# Tuning a minibinder against a bacterial FAS1 domain

The target, a bacterial FAS1 domain-containing protein: MLNDSKVIITDIVGSNGVVHVIDKVLLPPSDSPEPAVSLPSVVDIAVDDGRFTTLVAALGAADLVETLSGPGPFTVFAPTDDAFNALPEGTVEGLLEDIPALTDVLTYHVVSGSVLAETVLGLDSATTLQGADVNISVMGSDVMLNDSKVIITDIVGSNGVVHVIDKVLMPPS

The starting binder, 67 residues long: QFFIMRILRRIIYNSVYIMQKPGPMAKRRLKMLENELDNIKKYVEGDAKNNYRVARVLVRYLKRKLQ

Backbone model:
């Protein structure tokens, strides 16, 4: 019974195939966007996007990937790579060499619970997993978390929500 | 520099994976990642320099952790 399971691979193509369906390989179902089946976790969202490479590296170094891939709910304020690059030169490298400080910064980007943008707009602050609050304000049409601007909201994952920010949040000393 | 950025992203993600699940080949895989960083250094330009530095620090941290 040799060709019992492999031949079906091409059937998935019901989509508009253009192509890349095949690239995904023989792994257990993946792909293409069969959404509802399994939403990505907040960490998977960051990994899959490609704009959060430094955040993923930092989460790995702080040993937080498993925690944030676990049961939530979590709200993550995710700085882009551009946001990290705007920090003074050497800042990220220094944090990667000081894991307690890195953990402080990373957990300052996380709020327990699913806090959608609509809820954020109704708050003056949110308490982070680090323990300090982030101040929430509206500046024109922009939602600000301290001095960071939220640029994309409500990226819903399997265990929480991601909001993209344009500047790294630094906990108060 | 799109391709250099993709290589750097893969190196970073593989380093994170090794941190989570080291396995028996972890030191060998890390050495391969380190060699890849060495090989691409001369092609790294512009914004990719930041990701290169992050990758280098991450690999160094993982190297200490696997001792």

The site is a mostly helical surface. Binder helix 1 lies along the target's Val47, Thr53, Val56 and Gly60, while helix 3 reaches its Asn85, Leu96, Glu93 and Glu97. All structures and binding effects here are computed, not measured.

Each candidate makes changes to the baseline, the best binder so far.

## Candidate 1

Q: What happens with valine 16 to leucine, glutamine 20 to tyrosine, asparagine 50 to leucine and arginine 60 to histidine?

A: Predicted affinity falls sharply. No reliable pose emerges, so we cannot separate the effects of enlarging two helix 1 contacts and disturbing helix 3's polar links to target Asn85 and Glu97.

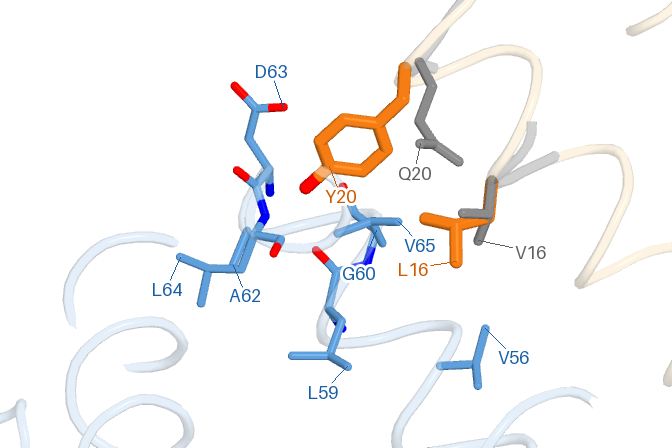
Valine 16 to leucine and glutamine 20 to tyrosine, overlaid on the baseline pose near target Val56, Gly60 and Val65 (old side chains gray, new orange, target blue). These views use one predicted model apiece and draw its polar contacts as dashes; some don't hold up in repeat predictions, and the text doesn't count them.

## Candidate 2

Q: What about asparagine 50 to leucine alone?

A: A large predicted gain makes this the baseline. Asparagine hydrogen-bonded to target Asn85; leucine gives up that bond but packs against target Phe84, Asn85 and Val92, probably burying more nonpolar surface. Binder Val54 also gains contact with target Leu96, while binder Tyr61 leaves target Ala61.

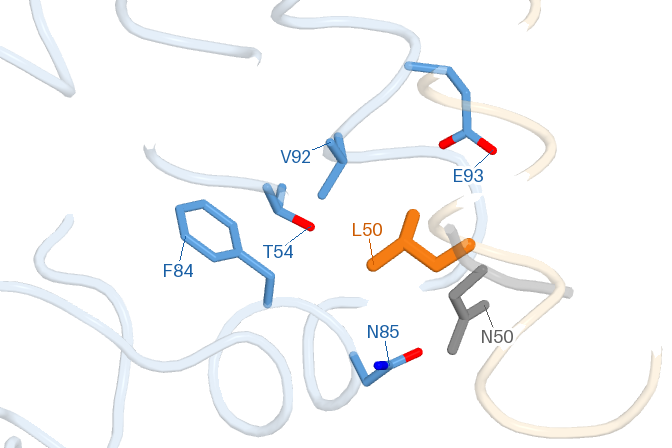
Asparagine 50 to leucine beside target Phe84, Asn85 and Val92.

## Candidate 3

Q: How does tyrosine 13 to phenylalanine fare?

A: It underperforms badly in silico. The ring still touches target Val47, Thr53 and Val56, but the hydrogen bond to Val47's backbone disappears and the pose shifts. Tyrosine's hydroxyl likely helps position helix 1.

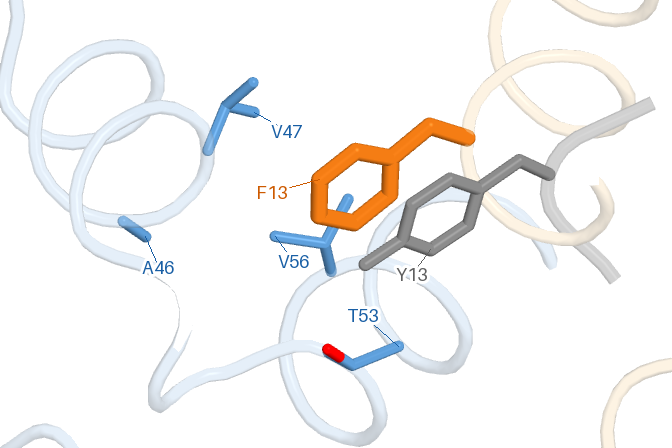
Tyrosine 13 to phenylalanine beside target Val47, Thr53 and Val56.

## Candidate 4

Q: What follows from serine 15 to leucine and asparagine 51 to lysine?

A: Predicted affinity falls. Position 15 makes no lasting contact either way. Position 51 trades a hydrogen bond with target Thr54 for packing on target Thr53 and a salt bridge to target Asp81. These contacts don't explain the decline.

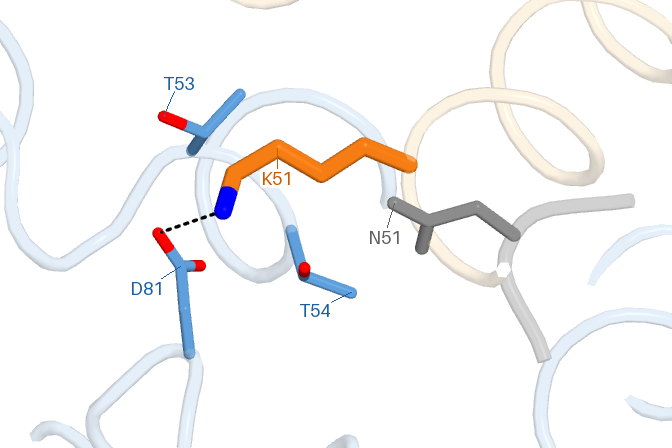
Asparagine 51 to lysine near target Thr53, Thr54 and Asp81.

## Candidate 5

Q: Suppose we change arginine 9 to lysine, and isoleucine 12, glutamine 20 and leucine 50 to methionine?

A: The predicted loss is large, and the pose uncertain. All four original residues packed against the target, and flexible replacements may fit less snugly.

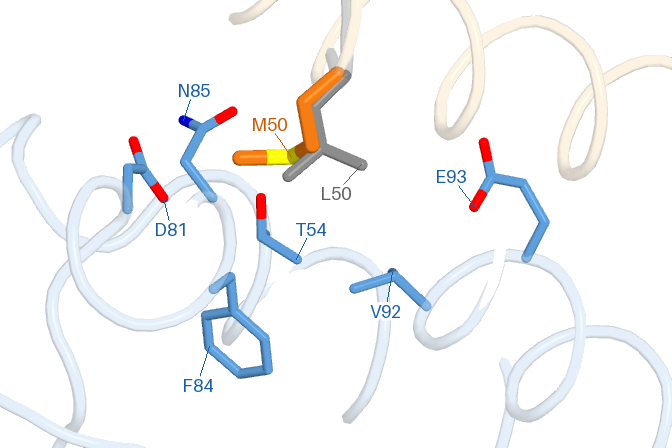
Leucine 50 to methionine, overlaid on the baseline pose near target Phe84 and Val92.

## Candidate 6

Q: And asparagine 51 to methionine with arginine 60 to leucine?

A: Predicted affinity falls steeply. Binder Met51 touches target Thr53 but loses the hydrogen bond to Thr54, and binder Leu60 cannot replace the salt bridge to target Glu97. New packing between binder Leu58 and target Ala61 apparently doesn't compensate.

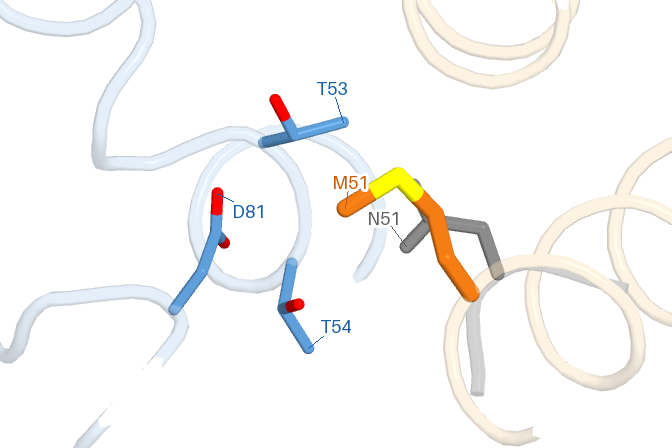
Asparagine 51 to methionine near target Thr53 and Thr54.

## Candidate 7

Q: What do methionine 19 to tyrosine and leucine 50 to glutamate do?

A: They bring a large predicted loss, with no dependable pose. Binder Met19 only grazed the target. Glutamate plausibly suits the nonpolar Phe84 and Val92 of this acidic target poorly, though neither change is isolated.

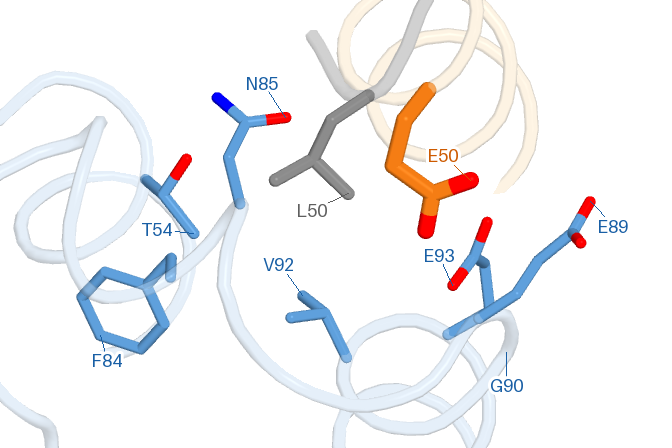
Leucine 50 to glutamate, overlaid on the baseline pose near target Phe84, Val92 and Glu93.

## Candidate 8

Q: How about tyrosine 13 to leucine, methionine 19 and asparagine 51 to arginine, and arginine 60 to phenylalanine?

A: This candidate underperforms heavily in silico, and its placement is unresolved. It removes the side chains that bonded to target Val47, Thr54 and Glu97.

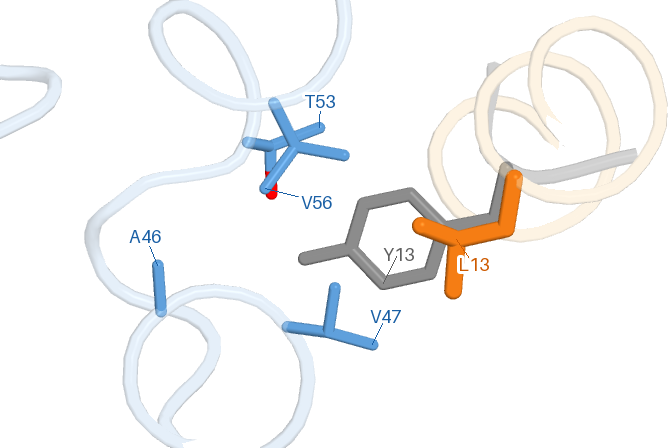
Tyrosine 13 to leucine near target Val47 and Val56.

## Candidate 9

Q: What comes of arginine 9 to threonine, methionine 19 to isoleucine, leucine 50 to alanine and leucine 58 to phenylalanine?

A: Predicted affinity falls a long way, without a trustworthy pose. Alanine may leave a gap beside target Phe84, and phenylalanine may crowd target Ala57.

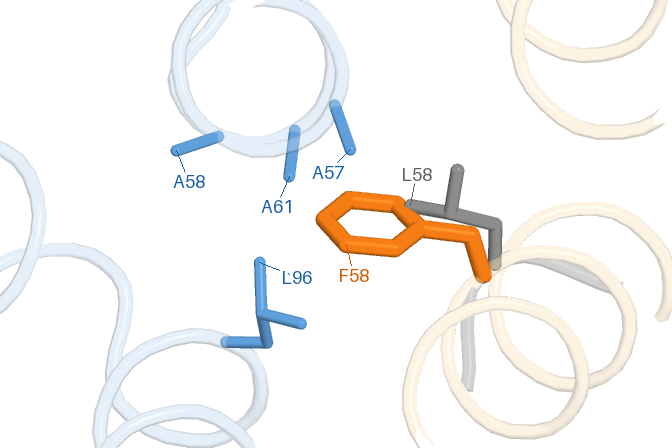
Leucine 58 to phenylalanine, overlaid on the baseline pose near target Ala57 and Ala61.

## Candidate 10

Q: What does arginine 53 to methionine do?

A: It causes a large predicted loss. Arginine packed against and salt-bridged target Glu93. Methionine keeps the packing and reaches target Val92, but the bridge goes and the pose moves. A nonpolar side chain may suit this acidic neighbor poorly.

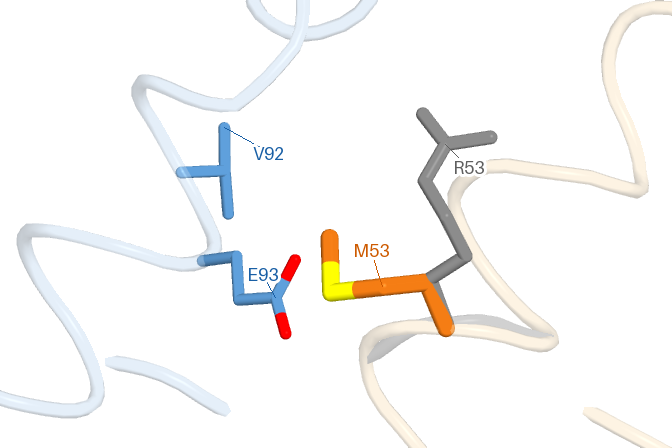
Arginine 53 to methionine near target Val92 and Glu93, with the baseline overlaid on the new pose.

## Candidate 11

Q: What if we pair methionine 19 to glutamine with leucine 50 to valine?

A: The pair underperforms severely in silico, yielding no convincing pose. Shorter valine might not span target Phe84 and Val92, though glutamine could also contribute.

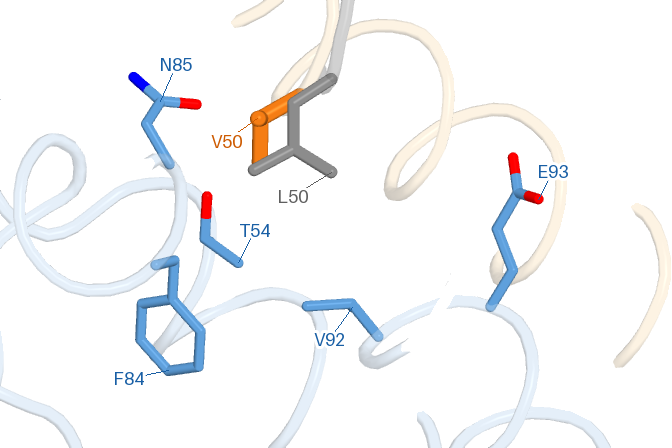
Leucine 50 to valine near target Phe84 and Val92.

## Candidate 12

Q: How do valine 16 to isoleucine and methionine 19 to isoleucine fare?

A: Predicted affinity falls sharply, and the pose is unclear. Binder Val16 packed against target Val56 and Gly60, where even one extra carbon may not fit; branching at position 19 is another possible cause.

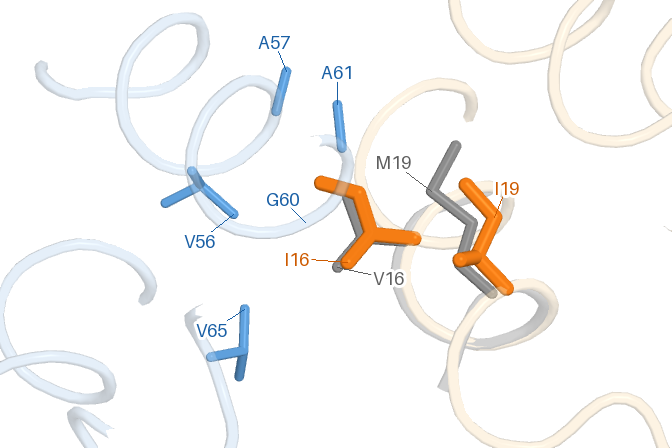
Valine 16 and methionine 19 to isoleucine, overlaid on the baseline pose near target Val56 and Gly60.

## Candidate 13

Q: Now valine 16 to arginine, methionine 19 to phenylalanine, glutamine 20 to leucine and valine 57 to isoleucine?

A: The result is a large predicted loss in a different pose. Helix 1's changed residues leave target Val56, Gly60 and Val65 for the Leu96 region, whose backbone binder Arg16 hydrogen-bonds. Binder Ile57 crosses to target Thr53 and Val56. The bulkier side chains may not fit the original arrangement.

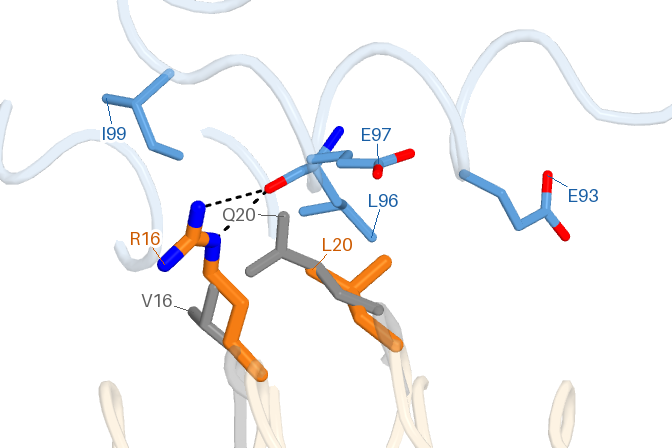
Valine 16 to arginine and glutamine 20 to leucine near target Leu96, Glu97 and Ile99, with the baseline overlaid on the new pose.

## Candidate 14

Q: What about tyrosine 13 to phenylalanine, glutamine 20 to tryptophan, asparagine 51 to leucine and valine 54 to alanine?

A: Predicted affinity falls steeply, leaving no reliable pose. Losing the hydroxyl that bonded to target Val47 was already costly alone, and alanine may also weaken packing on target Leu96.

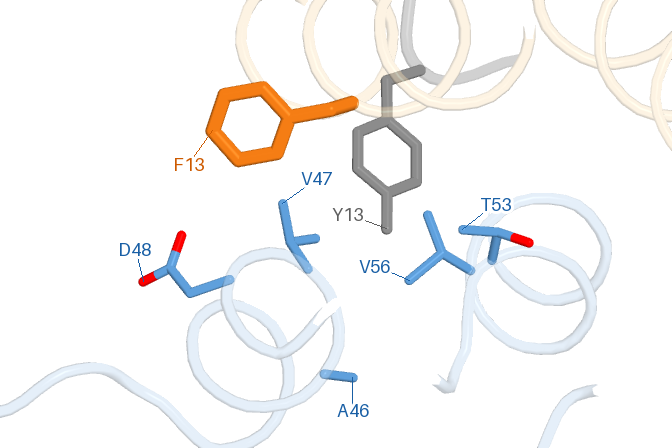
Tyrosine 13 to phenylalanine near target Val47 and Thr53.

## Candidate 15

Q: What happens with asparagine 51 to lysine and tyrosine 61 to isoleucine?

A: This outperforms the baseline in silico and replaces it. Lysine again swaps the target Thr54 bond for Thr53 packing and an Asp81 salt bridge. Isoleucine brushes target Ala61 and Leu96, where tyrosine had no lasting contact, and binder Arg64 gains a bridge to target Glu97. Lysine also featured in candidate 4's decline, so context apparently matters.

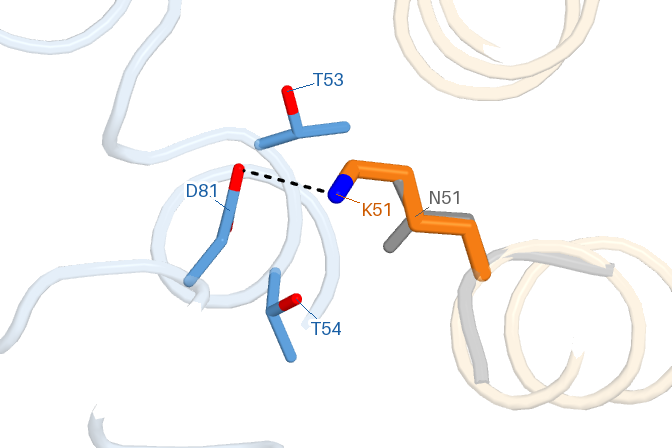
Asparagine 51 to lysine beside target Thr53 and Asp81.

## Candidate 16

Q: How about arginine 9 to asparagine, methionine 19 and arginine 60 to glutamine, and isoleucine 61 to glutamate?

A: A large predicted loss follows, with uncertain placement. Removing two positive charges, one paired with target Glu97, and adding a negative one probably suits this acidic surface poorly.

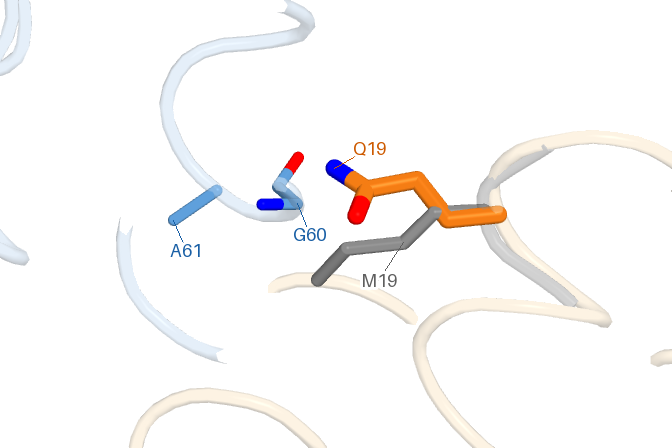
Methionine 19 to glutamine, overlaid on the baseline pose near target Gly60 and Ala61.

## Candidate 17

Q: What follows from isoleucine 7 to serine, asparagine 14 to aspartate, serine 15 to leucine and glutamate 45 to arginine?

A: Predicted affinity rises, and all four join the baseline. None steadily touches the target before or after, so contacts offer no explanation. Effects on the binder's fold or overall charge are possible.

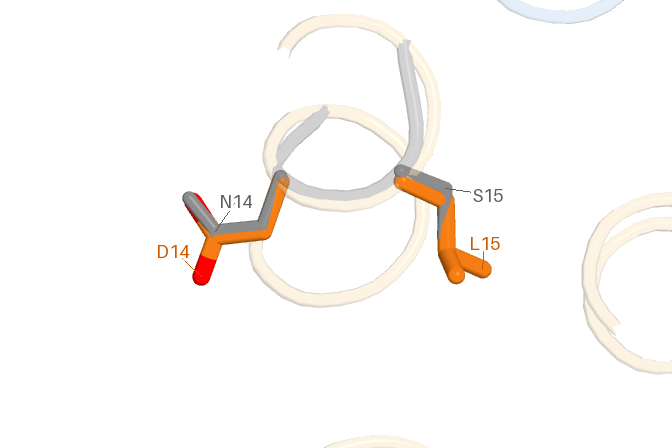
Asparagine 14 to aspartate and serine 15 to leucine, with no target residue close enough to draw.

## Candidate 18

Q: And isoleucine 12 to phenylalanine, lysine 51 and arginine 64 to glutamine, and valine 54 to isoleucine?

A: The candidate underperforms badly in silico, with no credible pose. It removes the charges from two salt bridges, to target Asp81 and Glu97, and adds bulk facing target Ala57 and Leu96.

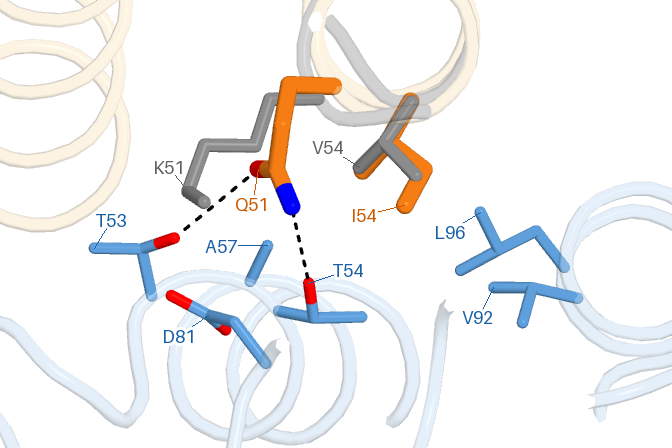
Valine 54 to isoleucine and lysine 51 to glutamine near target Asp81 and Leu96.

## Candidate 19

Q: What do lysine 51 to serine and arginine 53 to histidine do?

A: Predicted affinity holds about steady, and the baseline stays. Serine loses steady target contact, and histidine packs on target Glu93 without a salt bridge. The Asp81 and Glu93 bridges thus appear dispensable here, so candidate 10's decline may reflect more than lost charge.

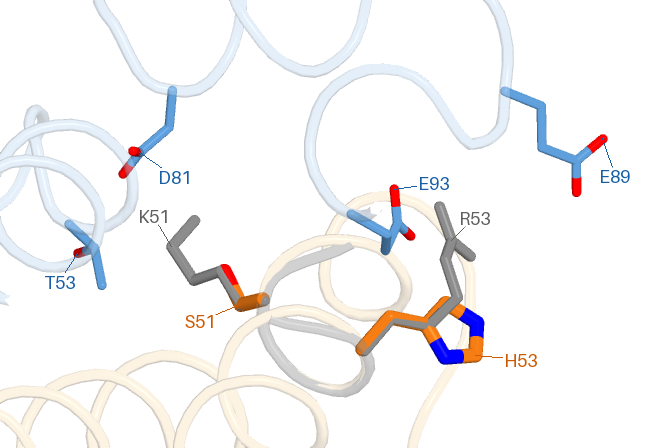
Lysine 51 to serine and arginine 53 to histidine near target Asp81 and Glu93.

## What this target wants

Candidate 17 is the overall best, a large predicted gain over the start: QFFIMRSLRRIIYDLVYIMQKPGPMAKRRLKMLENELDNIKKYVRGDAKLKYRVARVLVRILKRKLQ

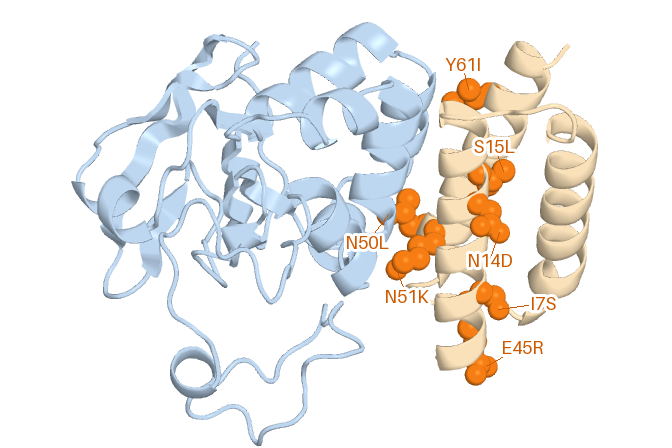
The final complex, target pale blue and binder pale orange, with changed side chains as orange spheres.

The predictions most clearly favor binder Leu50, nonpolar against target Phe84 and Val92, and binder Tyr13, whose hydroxyl bonds to target Val47's backbone. Around them, binder Ile12, Val16, Val54, Val57 and Leu58 supply compact hydrophobic packing, with Arg9 and Gln20 flanking helix 1's contacts.

On helix 3, the favored design pairs Lys51 with target Asp81, Arg53 with target Glu93, and Arg60 and Arg64 with target Glu97. Position 53 seems to need polarity more than a salt bridge, and position 51 accepts serine alongside His53.

The predictions argue against phenylalanine at binder position 13 and methionine at 53. Less certainly, because these changes came in groups, they discourage enlarging the packing residues, replacing Leu50 or removing the arginines facing target Glu97.